# Side-chain changes in an antibody Fv against a polyketide cyclase/dehydrase

The binder covers a mixed surface on a polyketide cyclase/dehydrase from Actinomycetes. Strands and a polar loop form one side, and a helical stretch of hydrophobic and mostly acidic side chains forms the other.

Target sequence: MWQHEYTAETAAAPHAVWAVLSDLDHWTDWDTSMEAVALDGPFEVGGTVTMTPIGQEPIVSVITRIEPGRAYADRTGFGGAVLDFSHTLTALPNGGTRVVHRLEITGPDVDRLGPELGPMITEDFPEAMAALLARAERVA

Starting Fv: VH: QVQLVQSGAEVKKPGASVKVSCKASGYTFTHSFIHWVRQAPGQGLEWMGRISGGNGVAKYAPRLQDRVTMTRDTSTSTVYMELSSLRSEDTAVYYCARSQVQEEPYWGQGTTVTVSS VL: DVVMTQSPLSLPVTLGQPASISCKSSQSLRRRGGPSSLNWFQQRPGQSPRRLIYWAPLRDSGVPDRFSGSGSGTDFTLKISRVEAEDVGVYYCMQTYQLPSTFGQGTRLEIK

This is the structural model for those sequences.
């Protein structure tokens, strides 16, 4: 397994962070690597999301976790690799939230593909996180 | 099963137009792009443009954009590529290809367009 | 336009031996937070092209594991660990980083 995570904290409450994160129709407002994100049906575990990275062709992800106020995760399958992305939210004593954004790469070729893909894919986690949390603080 | 079936070969004179069809089946037409790629005899591949099956928005190679038009018909799951003001340099096999990042692109069988005086 | 330059353009190989094809782009094929938008295609004689590799190292389903891609940014390599008779054809790299998408000139692989 190859893995990477980035952690940040916000004064926004978990429900405010969740409101931004679970609003897939506005995902591109904080994730500027994507030109389009579309939920392909009901918002539920096993549902699909069609994501179009800037200048790229569409990719399809499957939702793997929906825990309101606590976690959202999805999985994208590629040849030789499976990419599991998650955002997990933990309430802080002061009413704010600790958010962990994590990528796990698995699959038969992970020893080759993890080091080749992982650093590039996760390199913008700090910027995406900052934008997510700034938006959550405005919604609150 | 994905299939892309293209219209048959065409022989055209310089200055004419050609319209090639590409009928798709076996996948959700509105979730993919259809690309058009051509290959002149003995030459490499040239990307001509793409069209979204969903919203019908097309993007063209700048070198061709004054002469190429791509359209689609969702009711028949068919895309069309029309190339106008044909020249001998447009003689090629024209391919449509369904693309989506995670799945191997499926290519049509190709349509030979011959432009000769 | 992004120019894609392949080398060699002709690649005679003995059966069972490795082969390596280089592809260089005139500019980086990646945005921050994303993979390199570089594909490899195989075109067997008389056939439509077939994608082997996408986003630099990812192999399409059904592509033998003797094919591997590597590289990032501007320099990319397709390797065949042990060439088989069925591998004869022309190999193209293609960028999808920005429109228009562009191909390399092609590398003709032949068994000698």
């Amino acid at each position: 397994m190859w893995q990477h995570e980035y952690t940040a904290e916000t004064a926004a409450a978990p429900h405010a962070v969740w409101a931004v994160l679970s609003d897939l129709d506005h995902w591109t407002d904080w994730d500027t690597s994507m030109e389009a994100v579309a939920l392909d049906g009901p918002f539920e575990v096993g549902g699909t999301v069609t994501m179009t990275p800037i200048g790229q062709e569409p990719i399809v992800s499957v939702i793997t976790r929906i825990e309101p106020g606590r976690a959202y995760a999805d999985r994208t399958g590629f040849g030789g690799a499976v990419l599991d992305f998650s955002h997990t939210l933990t309430a802080l004593p002061n009413g704010g939230t600790r958010v962990v954004h994590r990528l796990e790469i698995t699959g038969p070729d992970v020893d080759r593909l993890g080091p080749e893909l992982g650093p590039m894919i996760t390199e913008d986690f700090p910027e995406a996180m900052a934008a997510l949390l700034a938006r959550a603080e405005r919604v609150a | 099963q994905v299939q892309l079936v293209q219209s048959g070969a065409e022989v055209k004179k310089p200055g004419a137009s050609v319209k090639v069809s590409c009928k798709a089946s076996g996948y959700t037409f509105t979730h993919s792009f259809i690309h058009w790629v051509r290959q002149a005899p003995g030459q490499g591949l040239e990307w001509m443009g793409r069209i979204s099956g969903g919203n019908g928005v097309a993007k063209y190679a700048p070198r061709l954009q004054d002469r190429v038009t791509m359209t689609r018909d969702t009711s028949t799951s068919t895309v069309y590529m029309e190339l106008s003001s044909l020249r001998s340099e447009d003689t090629a096999v024209y391919y449509c290809a369904r693309s989506q990042v995670q799945e191997e692109p499926y290519w049509g069988q190709g349509t030979t367009v011959t432009v000769s005086s | 336009d992004v120019v894609m330059t392949q080398s060699p353009l002709s690649l005679p190989v003995t059966l069972g031996q490795p082969a390596s094809i280089s592809c260089k782009s005139s500019q980086s094929l990646r945005r921050r937070g994303g993979p390199s938008s570089l594909n490899w295609f195989q075109q067997r004689p008389g056939q439509s092209p077939r994608r082997l590799i996408y986003w630099a190292p990812l192999r399409d389903s059904g592509v033998p594991d003797r094919f591997s891609g590597s590289g990032s940014g501007t320099d990319f390599t397709l390797k065949i660990s042990r060439v088989e008779a069925e591998d004869v054809g022309v190999y193209y790299c293609m960028q999808t980083y920005q429109l228009p998408s562009t191909f390399g000139q092609g590398t003709r692989l032949e068994i000698k």

Residues are numbered sequentially along each chain, and binder residues are marked VH or VL. All structures and shifts in binding described here are computed predictions, and none has been measured.

## 1. VH F33L, VL R30M and VL R31I

The starting Fv is the first working design. Its VH F33 rests on target E57 and P58, VL R30 touches target M120 and pairs with E123, and VL R31 hydrogen-bonds to the backbone of target I54.

The variant scores below the start and is set aside. It yields no reliable pose, so contacts cannot explain the drop.

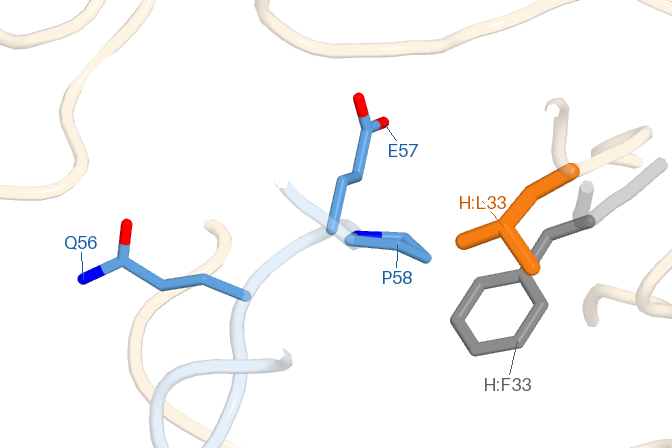
VH F33L near target Q56, E57 and P58, with the old side chain gray, the new one orange and target residues blue. Dashes in these pictures mark polar contacts in a single prediction; the text counts only contacts that most of the models share.

## 2. VL R32N and VL G33V

VL R32 forms salt bridges with target E123 and E127, while the VL G33 backbone hydrogen-bonds to target M120 and E123.

The result is about level, and the working design stays. VL N32 only grazes E123 and VL R30 loses its salt bridge, but VL V33 meets target D124 and VL P35 meets M120. Gains may offset losses.

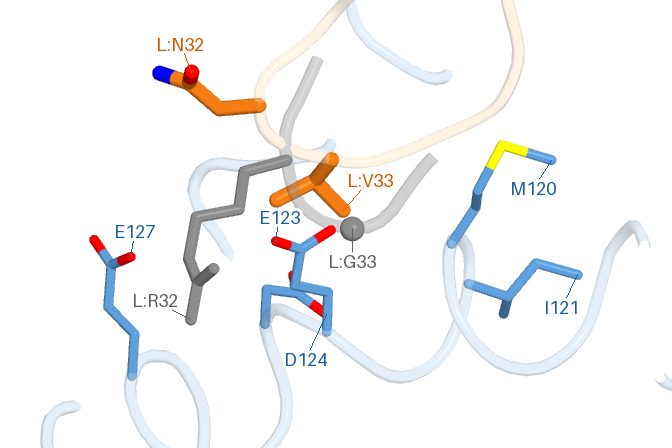
VL G33V and R32N beside target M120, E123, D124 and E127.

## 3. VL P57F and VL S101Y

VL P57, in CDR-L2, lies against target L113 and E116, with a backbone hydrogen bond to R112. VL S101, in CDR-L3, has no lasting contact.

This pair is predicted to stabilize the complex greatly, and both changes are carried forward. VL F57 covers target E116, L117 and M120, VL W55 gains L117, and VL Y101 brushes target E57. Burying more hydrophobic helix surface is a plausible reason, although neither change is tested alone.

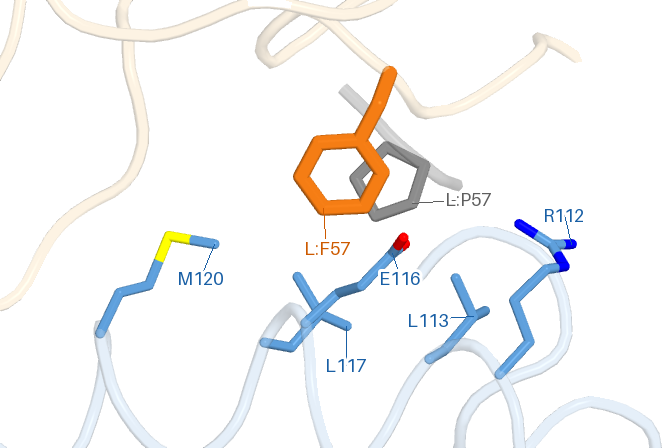
VL P57F with target R112, L113, E116, L117 and M120.

## 4. VL S37A and VL Y54E

VL S37 hydrogen-bonds to target Q56, and the framework residue VL Y54 lightly contacts target F78 and G79.

Scoring below the working design, the variant is dropped. Neither new residue holds a contact. Alanine lacks the hydrogen-bonding hydroxyl, and glutamate puts a charge near a hydrophobic ring, so either could be responsible.

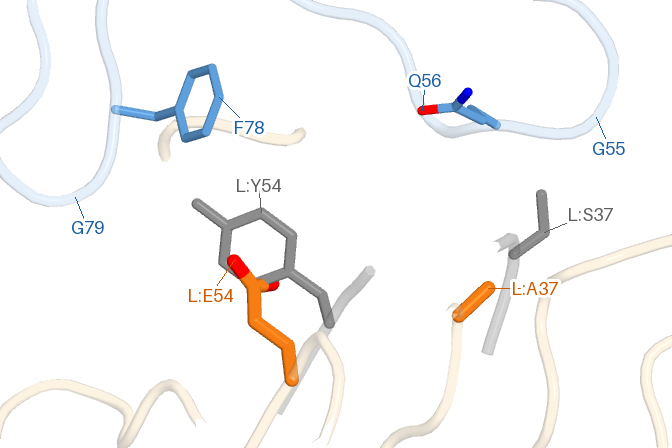
VL Y54E and S37A near target G55, Q56, F78 and G79.

## 5. VH S32F, VH Q102N and VL L58I

VH S32 grazes target P58. VH Q102, in CDR-H3, touches target I59 and F78 and hydrogen-bonds to T76 and the V60 and G77 backbones. VL L58 contacts target L113.

The combination scores above the working design and replaces it. VH F32 lies across target T50, P58 and V60, while VH N102 retains V60, T76 and F78. VL I58 reaches target F78, L113 and L117, and VH R50 gains a salt bridge to target E57. Fuller packing may help, but the credit cannot be divided.

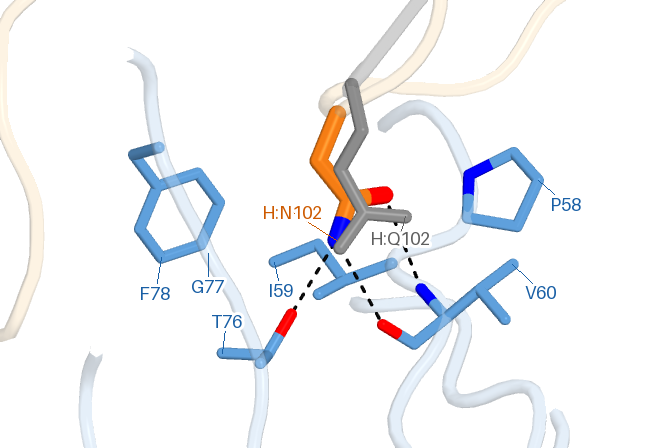
VH Q102N among target I59, V60, T76, G77 and F78.

## 6. VH F33I and VL I58T

VH F33 now sits against target T52 and P58, and VL I58 occupies the patch formed by target F78, L113 and L117.

The changes are predicted to destabilize the complex severely and are not kept. No dependable pose emerges. Losing the ring, or placing a hydroxyl against a hydrophobic patch, might account for the result.

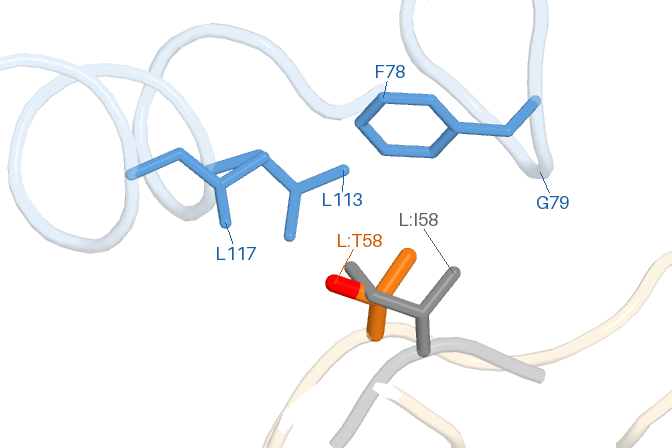
VL I58T with target F78, G79, L113 and L117.

## 7. VL G33N and VL F57L

VL G33 shares a backbone hydrogen bond with target M120, and VL F57 rests on target L113, E116 and L117.

This variant scores below the working design, which stands. VL N33 makes only glancing contacts. VL L57 keeps E116 and bonds through its backbone to target R112, but leaves both target leucines. Reduced coverage of the helix probably contributes.

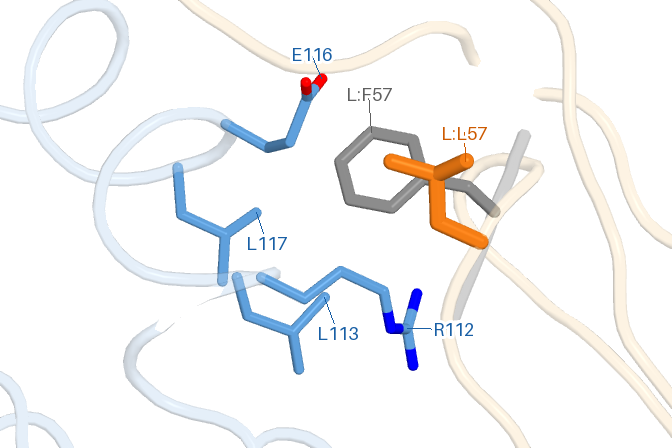
VL F57L beside target R112, L113, E116 and L117.

## 8. VH F33Y and VL R59K

VH F33 contacts target T52 and P58, while VL R59 sits near the like charge of target R112.

Predicted stability is essentially unchanged, so neither change is adopted. VH Y33 keeps T52 and trades P58 for a hydrogen bond to target E35, perhaps an even exchange. VL K59 leaves a positive charge beside R112.

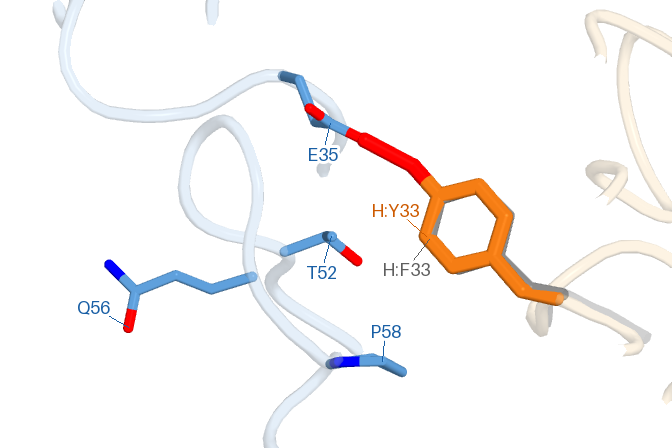
VH F33Y near target E35, T52, Q56 and P58.

## 9. VH F32N and VL Q98N

VH F32 spans target T50, P58 and V60, and VL Q98 just reaches target G55.

The pair scores below the working design and is discarded. VH N32 only skims P58, and VL N98 has no stable contact. VH F33 also loses target T52, and VH N102 its bond to V60. These indirect losses may matter more than the ring itself.

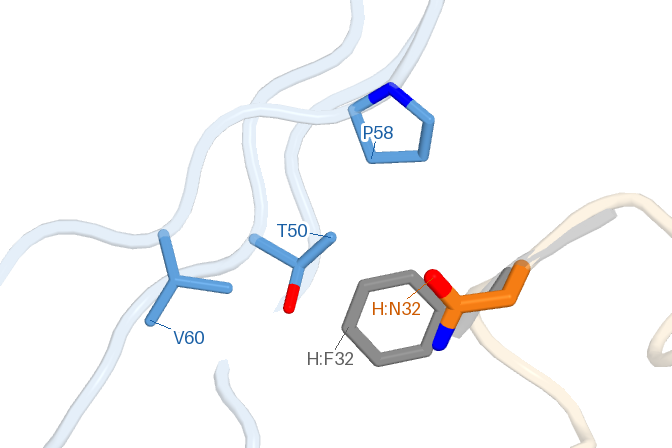
VH F32N with target T50, P58 and V60.

## 10. VL P35D and VL I58N

Both original residues touch hydrophobic side chains: VL P35 meets target M120, and VL I58 meets target F78, L113 and L117.

A large destabilization of the complex is predicted, and the working design stays. The variant cannot be placed with confidence, but burying polar groups at either site would probably be costly.

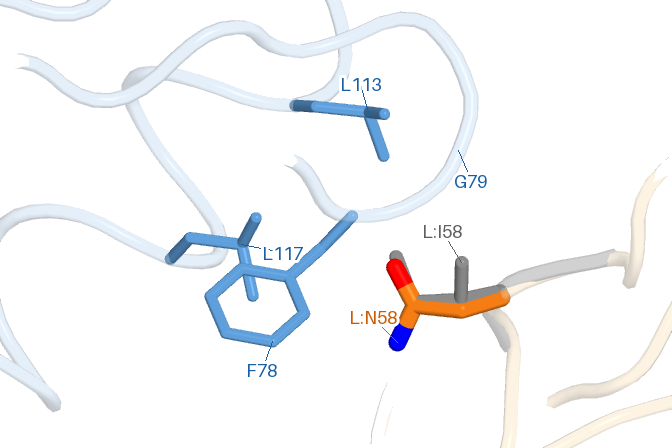
VL I58N near target F78, L113 and L117, with the variant laid onto the earlier design's pose.

## 11. VL I58T and VL T96R

VL I58 sits on that same hydrophobic patch, and VL T96, in CDR-L3, lies against target E57.

The variant scores far below the working design and is dropped, again without a trustworthy pose. Arginine may crowd the residues around E57. Every variant with a polar residue at VL 58 fares badly, though each carries a second change.

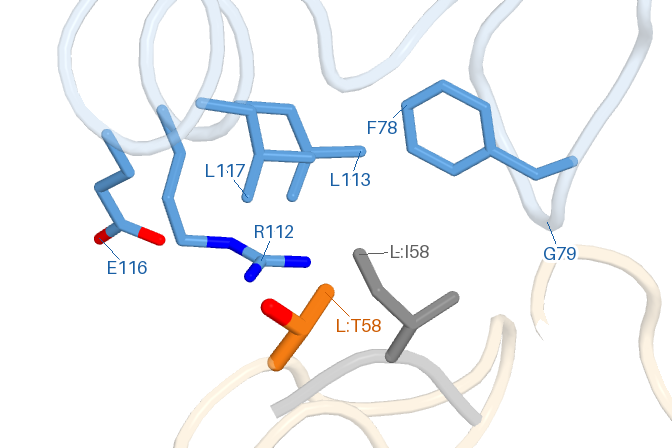
VL I58T among target F78, R112, L113, E116 and L117.

## 12. VH F32T and VL G34A

VH F32 covers target T50, P58 and V60, while VL G34 makes a backbone hydrogen bond with target M120.

Together the changes are predicted to stabilize the complex, and both enter the working design. VH T32 has no persistent contact and VL A34 only brushes M120, so the contacts do not explain the gain. A ring at VH 32 appears dispensable.

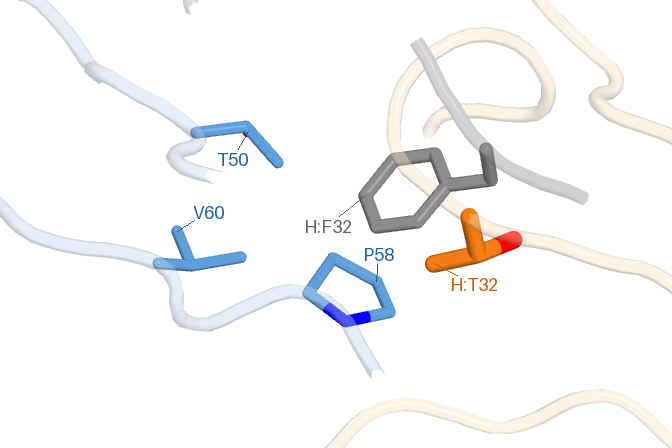
VH F32T beside target T50, P58 and V60.

## 13. VH N102Y and VL G33W

VH N102 hydrogen-bonds to target V60 and T76 and touches F78. The VL G33 backbone bonds to target M120 and E123.

The variant roughly ties with the working design and is not adopted. The pose shifts: VH Y102 meets target L83 and I121, and VL W33 meets target S33, E123, D124 and E127. New packing may compensate for the lost hydrogen bonds.

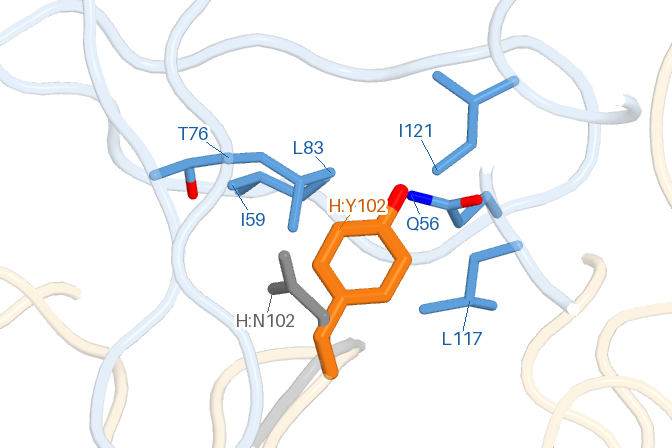
VH N102Y near target I59, T76, L83 and I121, with the old binder laid onto the new pose.

## 14. VL G33F and VL Y101K

VL G33 bonds to target M120 and E123. VL Y101 by now rests against target E57 and hydrogen-bonds to both E57 and the G55 backbone.

This pair scores far below the working design and is not kept. VL F33 contacts target S33, E123 and D124. VL K101 forms a salt bridge with E57, while VH R50 loses its links to target E35 and Q56. Since other variants tolerate valine or tryptophan at VL 33, the lysine is the likelier cause.

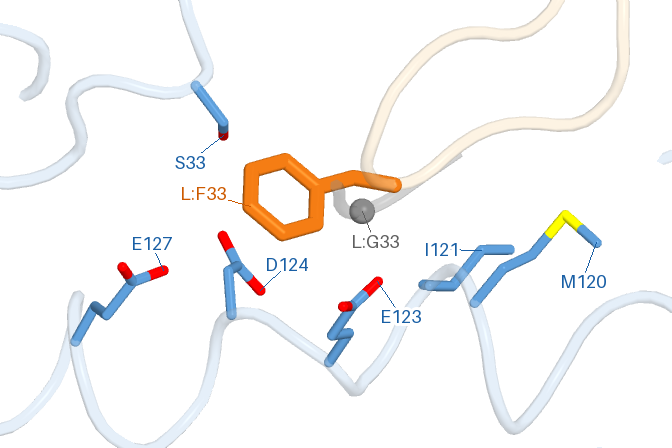
VL G33F with target S33, M120, E123, D124 and E127.

## The best design and what the target wants

Variant 12 is the best overall and scores far above the start. It differs by VH S32T and Q102N and by VL G34A, P57F, L58I and S101Y.

Final Fv: VH: QVQLVQSGAEVKKPGASVKVSCKASGYTFTHTFIHWVRQAPGQGLEWMGRISGGNGVAKYAPRLQDRVTMTRDTSTSTVYMELSSLRSEDTAVYYCARSQVNEEPYWGQGTTVTVSS VL: DVVMTQSPLSLPVTLGQPASISCKSSQSLRRRGAPSSLNWFQQRPGQSPRRLIYWAFIRDSGVPDRFSGSGSGTDFTLKISRVEAEDVGVYYCMQTYQLPYTFGQGTRLEIK

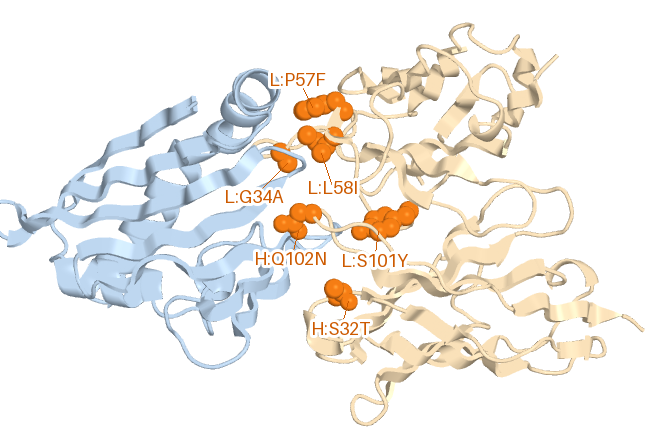
The final complex, with the target pale blue, the binder pale orange and side chains that differ from the start as orange spheres.

The predictions favor hydrophobic cover over target F78, L113, L117 and M120, supplied by aromatic VL W55 and F57 and aliphatic VL I58. Around target E57, they favor a polar network of VH H35, R50 and S99 with VL Y101.

Along target P58 to V60, the favored design packs with aromatic VH F33 and aliphatic VH V101, and hydrogen-bonds through VH N102. VL R30 and R32 pair with target E123 and E127, although those salt bridges appear replaceable.

Because changes always come in groups, the cautions are inferences. The predictions disfavor polar residues at VL 58, aliphatic replacements for the rings at VH 33 and VL 57, lysine at VL 101, and the combined loss of VL S37 and Y54.